# Editing an antibody against a Nostocales carrier domain

A serine sat at the tip of a helix in the binding site, just after an aspartate and ahead of a run of largely hydrophobic side chains. It belonged to the target, a carrier domain-containing protein from Nostocales, of which this sequence may be one domain.

Target: MPNRQEILEILGEAMEINSADITEETALKNLGDAWDSVAILSVISIIDSYAQKSIPVNAIVESKTIKDLIDLVYKNDNQVISYQ

Starting antibody Fv: VH: EVQLVESGGGLVQPGGSLRLSCAASGFTDWVLMENWVRQAPGKGLEWVGEIEFLPLYDTTHYAESVKGRFTISRDDSKNSLYLQMNSLKTEDTAVYYCARPYLEPRDDSSGIQVSLPWGQGTTVTVSS VL: DIVMTQTPLSLSVTPGQPASISCKSSQSLTNRFGLIFFNWVLQKPGQSPQRLIYEASNRDSGVPDRFSGSGSGTDFTLKISRVEAEDVGVYYCMQFRKRFTFGQGTKLEIK

The two are predicted to dock like this:
């Protein structure tokens, strides 16, 4: 299981952004065209690689920061509600 | 079943305008980007433009050949996609299709795939 | 724009014989994680386009086993092991990594 910095770097690569230019606090809207429908497909692929069940697309779409995306990788660790 | 129905095609003179509609039914899940694609008589498929549904609501992109003349919009309350075509040229003569990708589970439950339904098309003829 | 170059543009095949169509993209359509932004589309005479192969190699529902797709990066191939009369139409490659762009199409006819 990668750590949070490793996931951040993987997300940057999937969105074709230099990971040195982003942090967990980076707002997705500030990424411009890099945060688009194709980016969502790539993020689904990343989260599916590390999560053990289906990822709710709503949770990805409703994310506002890189932190929100990273949190989805770990949300199935006995959290309150899992998305389907 | 997902269905797409284009309408609004017809005969128009150069310099004229038309508005095409694409009505969708059977969609229950997420739509990624919504596209117009055209096919001139005897020719191949040509992308016209897109409007992002998620996550860049209302962001549009157009092929260079139509930029500044065509406008894509949507009406979520009617589940419809529109193409406003202005300053029409004879080279805009084509069958126009809407293509509205959406996410669905894969048949083997191994993840998500992009489904790409196409409508039946509506014919635009620009002739003097 | 990502340019899709398809060869051949026309193919005339005796029934029962194989066919092969090549498509090359001007930019990679494969990301590091193996996601491939490439489809094959078939337009039968008088019909709208329909997806045939998704993610380069996966047959859509109802597509016969005689169709197979392969490739990654910039080079993709569609093969039909034994062409049948119902396979007539125009085959397009398409990408959706950045907008939609299509190859010029390959018209498949029966000799």
């Amino acid at each position: 299981m990668p750590n949070r910095q490793e996931i951040l770097e993987i997300l940057g690569e999937a969105m074709e952004i230099n990971s040195a230019d982003i942090t967990e606090e980076t707002a997705l809207k500030n990424l411009g065209d890099a945060w688009d429908s194709v980016a969502i497909l790539s993020v689904i692929s990343i989260i599916d690689s590390y999560a053990q069940k289906s990822i709710p697309v709503n949770a990805i779409v409703e994310s506002k920061t890189i932190k929100d995306l990273i949190d989805l990788v770990y949300k199935n660790d006995n959290q309150v509600i899992s998305y389907q | 079943e997902v269905q797409l129905v284009e309408s609004g095609g017809g005969l128009v003179q150069p310099g004229g305008s038309l508005r095409l509609s694409c009505a969708a039914s059977g969609f229950t899940d997420w739509v990624l980007m919504e596209n117009w694609v055209r096919q001139a008589p005897g020719k191949g498929l040509e992308w016209v433009g897109e409007i992002e549904f998620l996550p860049l609501y209302d962001t549009t992109h157009y092929a260079e050949s139509v930029k500044g003349r065509f406008t894509i919009s949507r009406d979520d309350s009617k589940n419809s996609l529109y193409l406003q075509m202005n300053s029409l040229k004879t080279e805009d003569t084509a069958v126009y299709y809407c293509a509205r990708p959406y996410l669905e589970p894969r048949d083997d439950s191994s993840g998500i795939q992009v489904s790409l339904p196409w409508g039946q098309g509506t014919t635009v003829t620009v002739s003097s | 724009d990502i340019v899709m170059t398809q060869t051949p543009l026309s193919l005339s095949v005796t029934p029962g014989q194989p066919a092969s169509i090549s498509c090359k993209s001007s930019q990679s359509l494969t990301n590091r994680f193996g996601l491939i932004f490439f489809n094959w589309v078939l337009q039968k005479p008088g019909q709208s386009p329909q997806r045939l192969i998704y993610e380069a190699s996966n047959r859509d529902s109802g597509v016969p086993d005689r169709f197979s797709g392969s490739g990654s990066g910039t080079d993709f191939t569609l093969k039909i092991s034994r062409v049948e009369a119902e396979d007539v139409g125009v085959y397009y490659c398409m990408q959706f990594r950045k907008r939609f762009t299509f190859g010029q199409g390959t018209k498949l006819e029966i000799k």

All structures and binding outcomes here were predictions, with no measured affinities behind them. Numbering runs sequentially along each chain; antibody residues carry VH or VL, and unprefixed residues are the target's.

Initially, VH CDR1 and CDR2 surrounded that serine, Ser37, while VH CDR3 reached Leu41 and Val57. VL CDR1 covered the surface around Ala14 and Ser42. A script made each candidate by editing the best design so far, called the parent.

## Alanine in place of VH Leu56, arginine in place of VH Pro105

The leucine had rested against Asp33, Trp35 and Asp36, while the proline had no lasting target contact. Computed binding went up, and this candidate became the parent.

The alanine only grazed Trp35, but the arginine formed a salt bridge with Asp48 and a hydrogen bond to the Ile55 backbone. Either the charge pairing or the withdrawal of a greasy side chain from two aspartates could have helped.

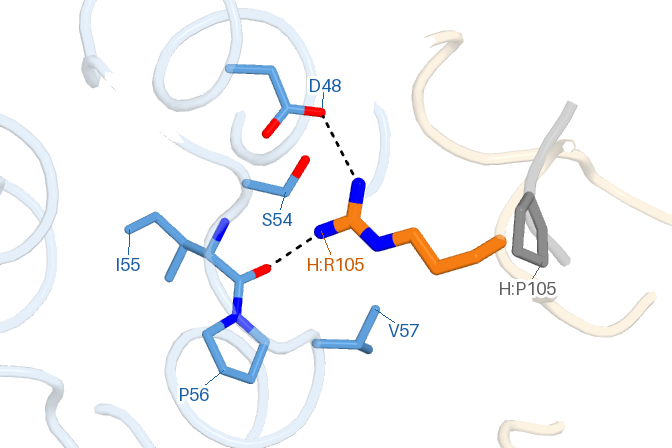
Arginine (orange) in place of VH Pro105 (gray), with target residues including Asp48 and Ile55 in blue. Throughout, dashed lines are the polar contacts of just the one model drawn; the description keeps to bonds found in a majority of the models.

## Glutamine in place of VH Glu52, proline in place of VH Asp108

The glutamate had hydrogen-bonded to Ser37 while lying near the similarly charged Asp36; the aspartate had no stable partner. By the model, this candidate was more likely to bind, so both edits were carried forward.

Glutamine lay against Asp36 and kept the Ser37 backbone bond, plausibly relieving repulsion. Proline met Asp48 and Gln52 through Ser54. The antibody shifted: VH Trp30 gained Ser37, Ile40 and Ile44, while VH Arg105 lost its new bonds.

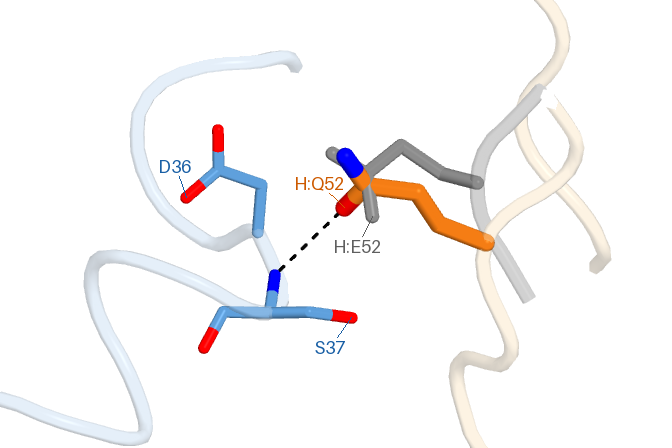
Glutamine in place of VH Glu52, with Asp36 and Ser37.

## Tyrosine in place of both VH Trp30 and VL Arg97

The tryptophan had spanned Ser37, Ile40, Leu41, Ile44, Val57 and Val61, and the arginine had paired with Glu16. The combination was predicted to be damaging, and the parent stayed.

VH Tyr30 reached only Val57, Asn58 and Val61, while VL Tyr97 traded the salt bridge for contact with Val38. The smaller ring probably covered the hydrophobic patch less well than tryptophan, although either edit could have contributed.

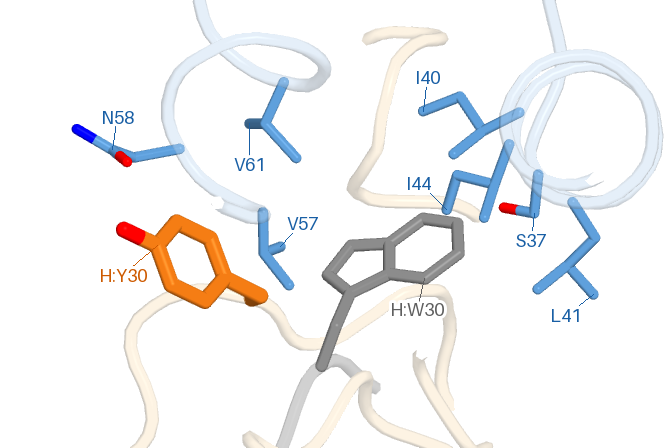
Tyrosine in place of VH Trp30, with Ile40, Ile44, Val57 and Val61.

## Leucine in place of VH Val114, tyrosine in place of VL Phe33

The valine had touched Leu41, and the phenylalanine had nestled among Ile10, Glu13, Ala14 and Ile46. Computed binding went down sharply, and neither edit was kept.

Leucine still met Leu41, and tyrosine added hydrogen bonds to Glu13 and the Ile10 backbone. However, VH Trp30 lost Ser37, Ile40 and Ile44. The added bulk may have disturbed packing worth more than the new bonds.

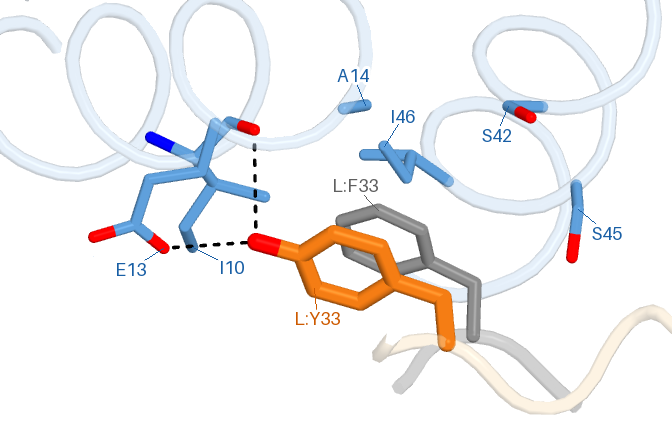
Tyrosine in place of VL Phe33, with Ile10, Glu13, Ala14 and Ile46.

## Isoleucine in place of VH Arg106, tryptophan in place of VL Phe33

In the parent, this arginine held Asp48 and the Ile55 backbone and leaned on Ile44 and Ser54. The phenylalanine occupied the patch around Ala14. The model rated the candidate less likely to bind, and it was dropped.

Isoleucine, short and uncharged, made no persistent contact. Tryptophan gained Ser45 but lost Glu13, and the antibody moved. Both the missing salt bridge and the larger ring were plausible causes.

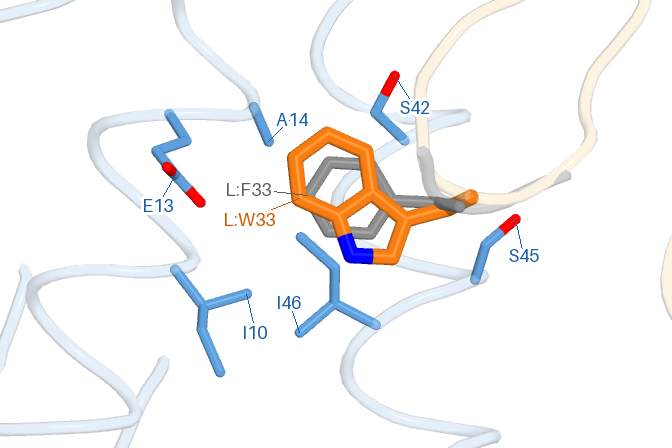
Tryptophan in place of VL Phe33, with Ile10, Ala14, Ser45 and Ile46.

## Leucine in place of VH Pro55, tyrosine in place of both VH Leu103 and VH Arg106

The proline had contacted Val61 and Glu62, the leucine had brushed Leu41, Ile44 and Val57, and the arginine had bonded to Asp48 and Ile55. Computed binding went down, leaving the parent unchanged.

VH Leu55 kept the proline's partners and VH Tyr103 settled on Val57, but VH Tyr106 found no steady partner. Losing the positive charge beside Asp48 was again a likely cost, though it was not isolated.

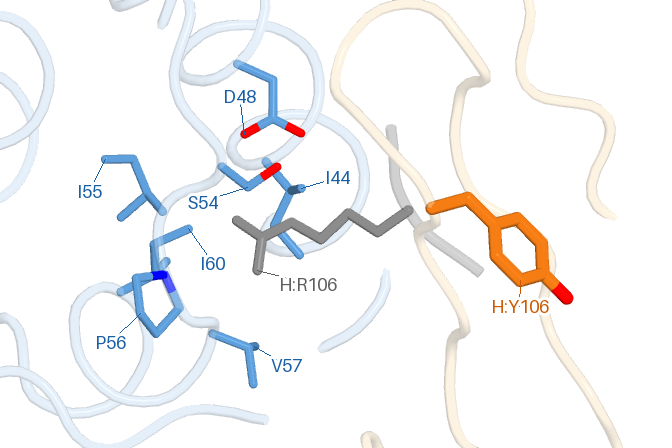
Tyrosine in place of VH Arg106, with Ile44, Asp48 and Ile55.

## Threonine in place of VH Leu32, tryptophan in place of VH Ile112

Both old residues had touched Leu41, and the leucine had also held Ser37 through packing and a backbone hydrogen bond. These edits were predicted to be severely damaging and were discarded.

Threonine scarcely reached Ser37. Tryptophan spread over Ile44, Ser45 and Asp48, hydrogen-bonding to the last, while the antibody shifted and VH Arg106 lost its salt bridge. The new contacts seemingly came at the expense of better ones.

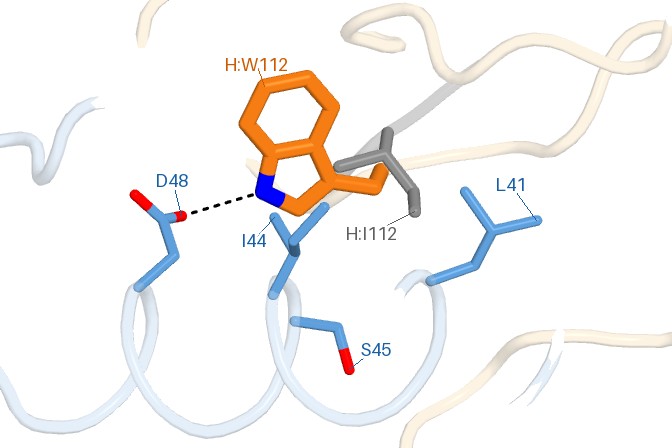
Tryptophan in place of VH Ile112, with Leu41, Ile44, Ser45 and Asp48.

## Tyrosine in place of VH Trp30, glutamate in place of VH Pro108

The tryptophan had covered the hydrophobic patch around Ile40, and the proline had lain against Asp48 and Gln52 through Ser54. This candidate was less likely to bind, by the model, and was set aside.

In a shifted complex, tyrosine touched only Val57 and Asn58, and glutamate made no regular contact. Reduced ring coverage or an acid near Asp48 could explain the decline.

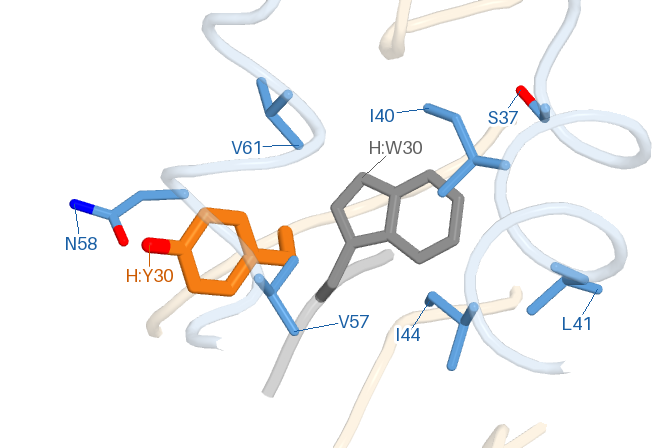
Tyrosine in place of VH Trp30, with Ile40, Val57 and Asn58.

## Asparagine in place of VH Phe53

The phenylalanine had only skimmed Val61. This single edit was predicted to be advantageous and entered the parent.

Asparagine made just a glancing contact with Ser37, so the contacts did not explain the gain. A small polar residue may simply have suited a position where the large ring did little against the target.

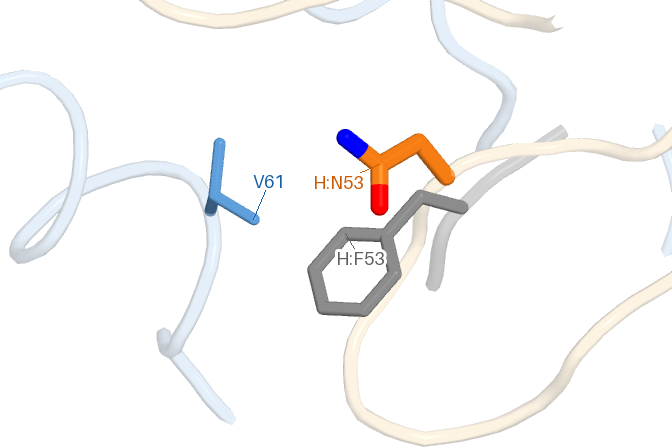
Asparagine in place of VH Phe53, with Val61.

## Tyrosine in place of VH Trp30, glutamine in place of VH Met33, serine in place of VH Pro108

The tryptophan had bridged Ser37, Ile40, Ile44, Val57 and Val61. The methionine had grazed Ser37 and Val38, and the proline had met Asp48 and Lys53. Computed binding went down, so the parent stood.

Tyrosine retained only Val57, glutamine hardly touched Ser37, and serine had no consistent partner. VH Arg106 also lost its bonds. Once more tyrosine covered less than tryptophan, a suggestive pattern despite the accompanying edits.

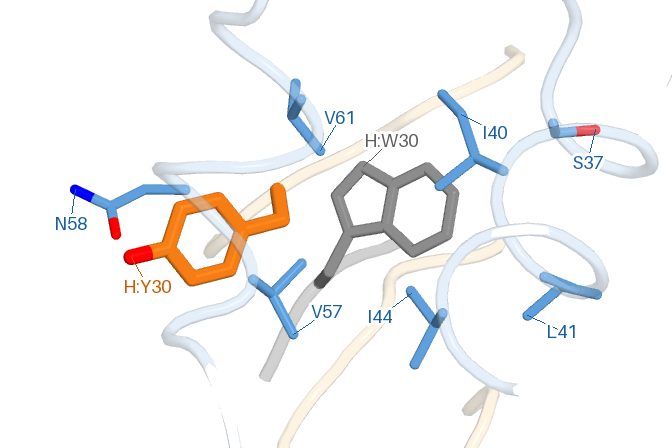
Tyrosine in place of VH Trp30, with Ser37, Ile44 and Val57.

## Leucine in place of VL Asn31

The asparagine had hydrogen-bonded to Ser42. Replacing it was predicted to be damaging, and the edit was not retained.

Leucine lay against Ala14 and Ser42, but its side chain could not make that bond. Neighbouring VL Phe33 also lost Ala14. The serine hydroxyl apparently favored a polar partner.

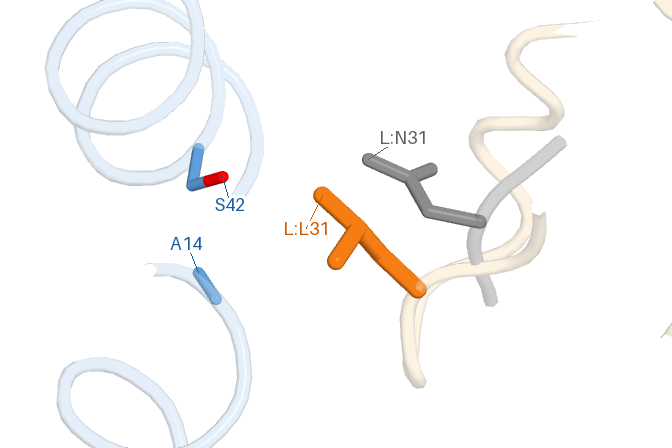
Leucine in place of VL Asn31, with Ala14 and Ser42.

## Asparagine in place of VH Tyr57, tyrosine in place of both VL Phe96 and VL Arg97

The old tyrosine had leaned on Lys29, the phenylalanine had brushed Val38 and Leu41, and the arginine had paired with Glu16. Computed binding went up, making this the new parent.

VH Asn57 hydrogen-bonded to the backbones of Gly32 and Trp35, as suits a small amide beside a loop. VL Tyr96 remained marginal, while VL Tyr97 touched Val38 and hydrogen-bonded to Glu16. The new bonds probably helped, but no edit could be credited alone; VL Tyr97 had also appeared in a rejected candidate.

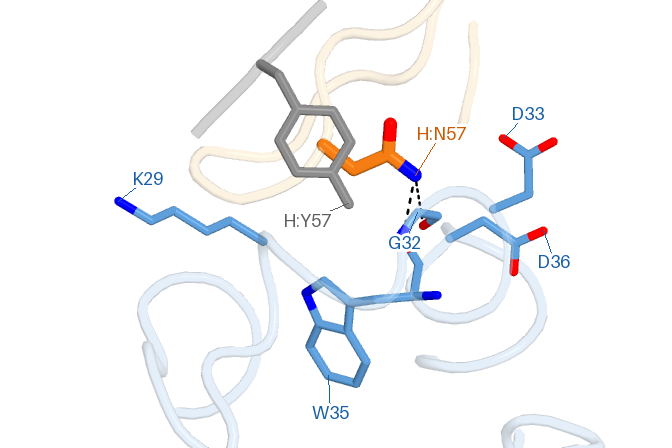
Asparagine in place of VH Tyr57, with Lys29, Gly32 and Trp35.

## Valine in place of VH Ile112, lysine in place of VL Asn58

The isoleucine had contacted Leu41 and Ile44, while the asparagine had no steady target partner. By the model, binding became far less likely, and both edits were rejected.

Valine kept only Ile44, and lysine remained unengaged. VH Arg105 regained its bonds, but VH Trp30 lost Ser37, Ile40 and Leu41. Shortening the isoleucine may have loosened the hydrophobic cluster, though an indirect effect of lysine remained possible.

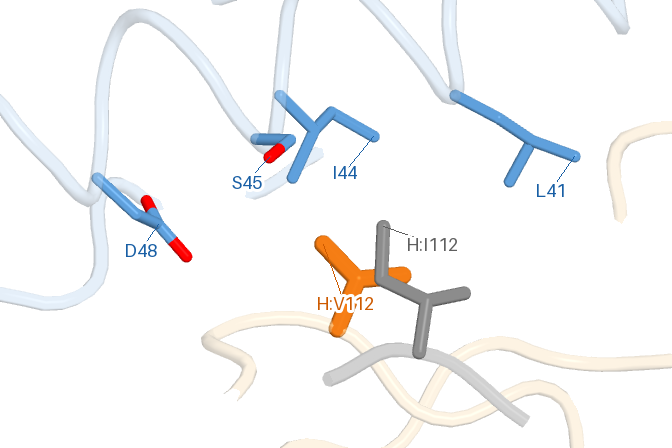
Valine in place of VH Ile112, with Leu41 and Ile44.

## Glutamate in place of VH Met33, valine in place of VL Leu29

The methionine had rested on Ser37 and bonded to it through its own backbone; the leucine made no sustained target contact. Computed binding went down steeply, and the parent was retained.

Glutamate kept the backbone bond and added another hydrogen bond to Ser37, while valine stayed off the target. A negative charge near Asp36 may have been costly, and valine may have altered support for its loop.

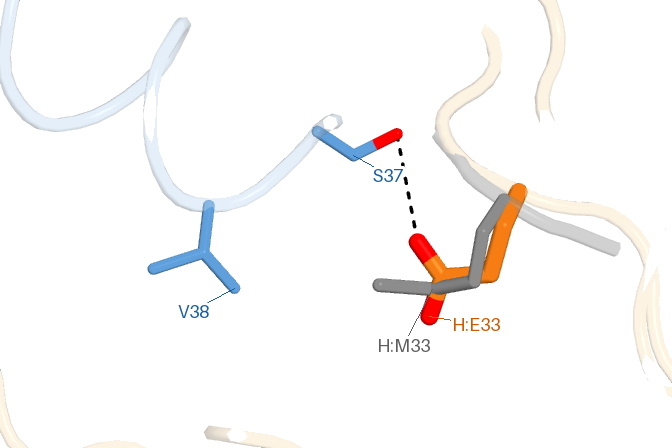
Glutamate in place of VH Met33, with Ser37 and Val38.

## Tyrosine in place of VH Gln52, alanine in place of VL Tyr97

The glutamine had touched Asp36 and hydrogen-bonded to both the backbone and side chain of Ser37. The old tyrosine had engaged Glu16 and Val38. Predicted to be highly damaging, this pair went no further.

VH Tyr52 kept only the Asp36 contact, and VL Ala97 barely reached Val38. Losing hydrogen bonds at both positions was a reasonable explanation.

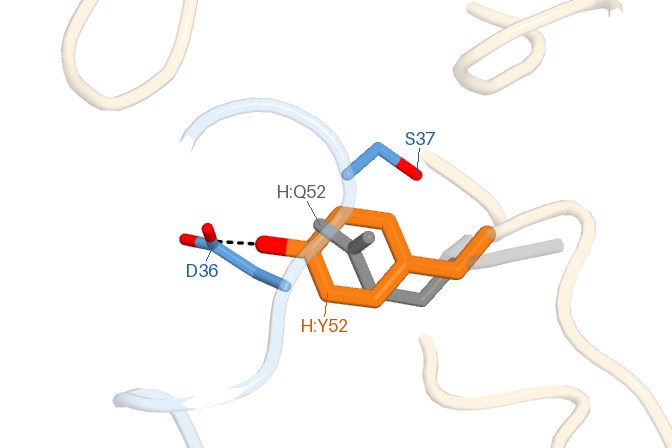
Tyrosine in place of VH Gln52, with Asp36 and Ser37.

## Glutamate in place of VH Met33

The parent's methionine had offered Ser37 both packing and a backbone hydrogen bond. With this edit alone, computed binding went down, and methionine stayed.

Glutamate preserved the bond but lost the packing, suggesting that an acid fitted poorly here. The decline was smaller than when valine in place of VL Leu29 accompanied it, hinting that the valine had added a cost.

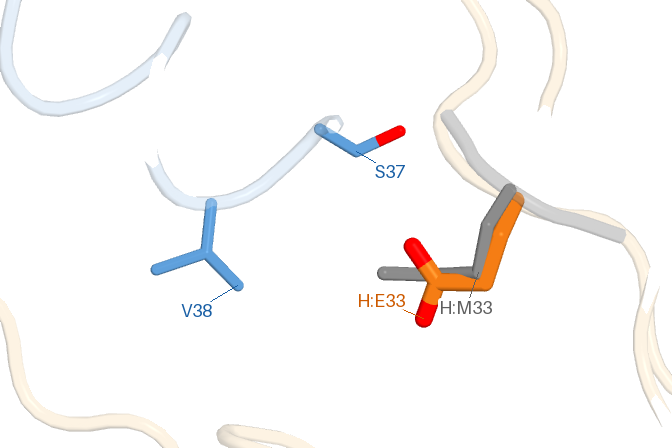
Glutamate in place of VH Met33, shown beside Ser37 and Val38.

## Glycine in place of VH Pro55

The proline had sat against Val61. The model found this candidate much less likely to bind, and it was not adopted.

Glycine only brushed Trp35, Asp36, Ser37 and Ile40. VH Leu54 gained backbone bonds to Ser37, while VH Trp30 lost Ser37, Ile40 and Leu41. Proline restricts a backbone and glycine frees it, so the loop may have lost a useful shape along with its Val61 contact.

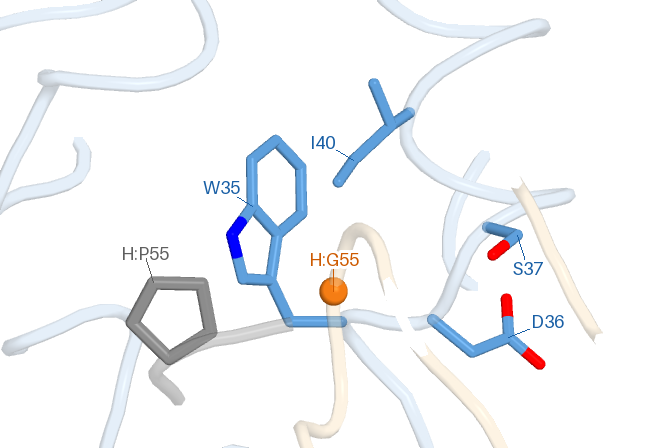
Glycine in place of VH Pro55, with the parent laid onto the new pose near Trp35, Asp36, Ser37 and Ile40.

## The resulting design

Best design overall: VH: EVQLVESGGGLVQPGGSLRLSCAASGFTDWVLMENWVRQAPGKGLEWVGEIQNLPANDTTHYAESVKGRFTISRDDSKNSLYLQMNSLKTEDTAVYYCARPYLERRDPSSGIQVSLPWGQGTTVTVSS VL: DIVMTQTPLSLSVTPGQPASISCKSSQSLTNRFGLIFFNWVLQKPGQSPQRLIYEASNRDSGVPDRFSGSGSGTDFTLKISRVEAEDVGVYYCMQYYKRFTFGQGTKLEIK

It carried VH Gln52, VH Asn53, VH Ala56, VH Asn57, VH Arg105, VH Pro108, VL Tyr96 and VL Tyr97. By the model, it was far more likely to bind than the starting antibody, and its interface was predicted with confidence.

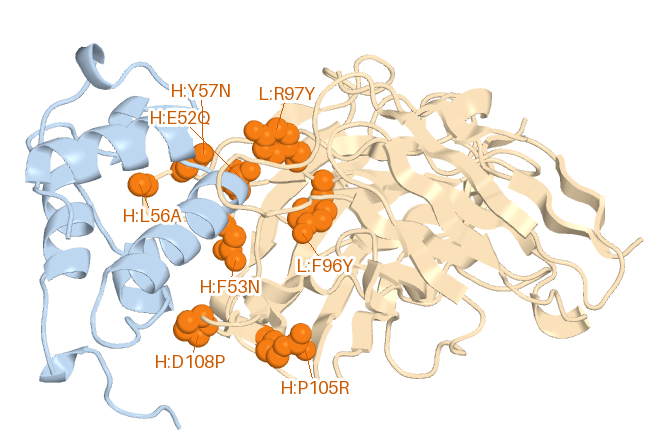
The final complex, with the target pale blue, the antibody pale orange and the changed side chains as orange spheres.

## What this target wanted

The predictions favored broad hydrophobic coverage of Ile40, Leu41, Ile44, Val57 and Val61, supplied by the large ring of VH Trp30 together with VH Leu32, VH Pro55, VH Ile112 and VH Val114. Many rejected candidates eroded the tryptophan's contacts, even when the edits lay elsewhere. VL Phe33 covered a second patch around Ile10, Ala14 and Ile46.

Near Asp36 and Ser37, they favored neutral partners: VH Met33 for packing, and the amides of VH Gln52 and VH Asn57 for hydrogen bonds. VL Asn31 similarly suited Ser42, and VL Tyr97 bonded to Glu16. Positive side chains met the surrounding acids, pairing VH Arg106 with Asp48, VL Arg32 with Glu13, VL Lys98 with Glu16 and VL Arg99 with Asp33.

The clearest things to avoid, each predicted to be damaging alone, were glutamate in place of VH Met33, leucine in place of VL Asn31 and glycine in place of VH Pro55. Combined edits argued more tentatively against shrinking VH Trp30, enlarging VL Phe33, resizing VH Ile112 or removing the charge of VH Arg106.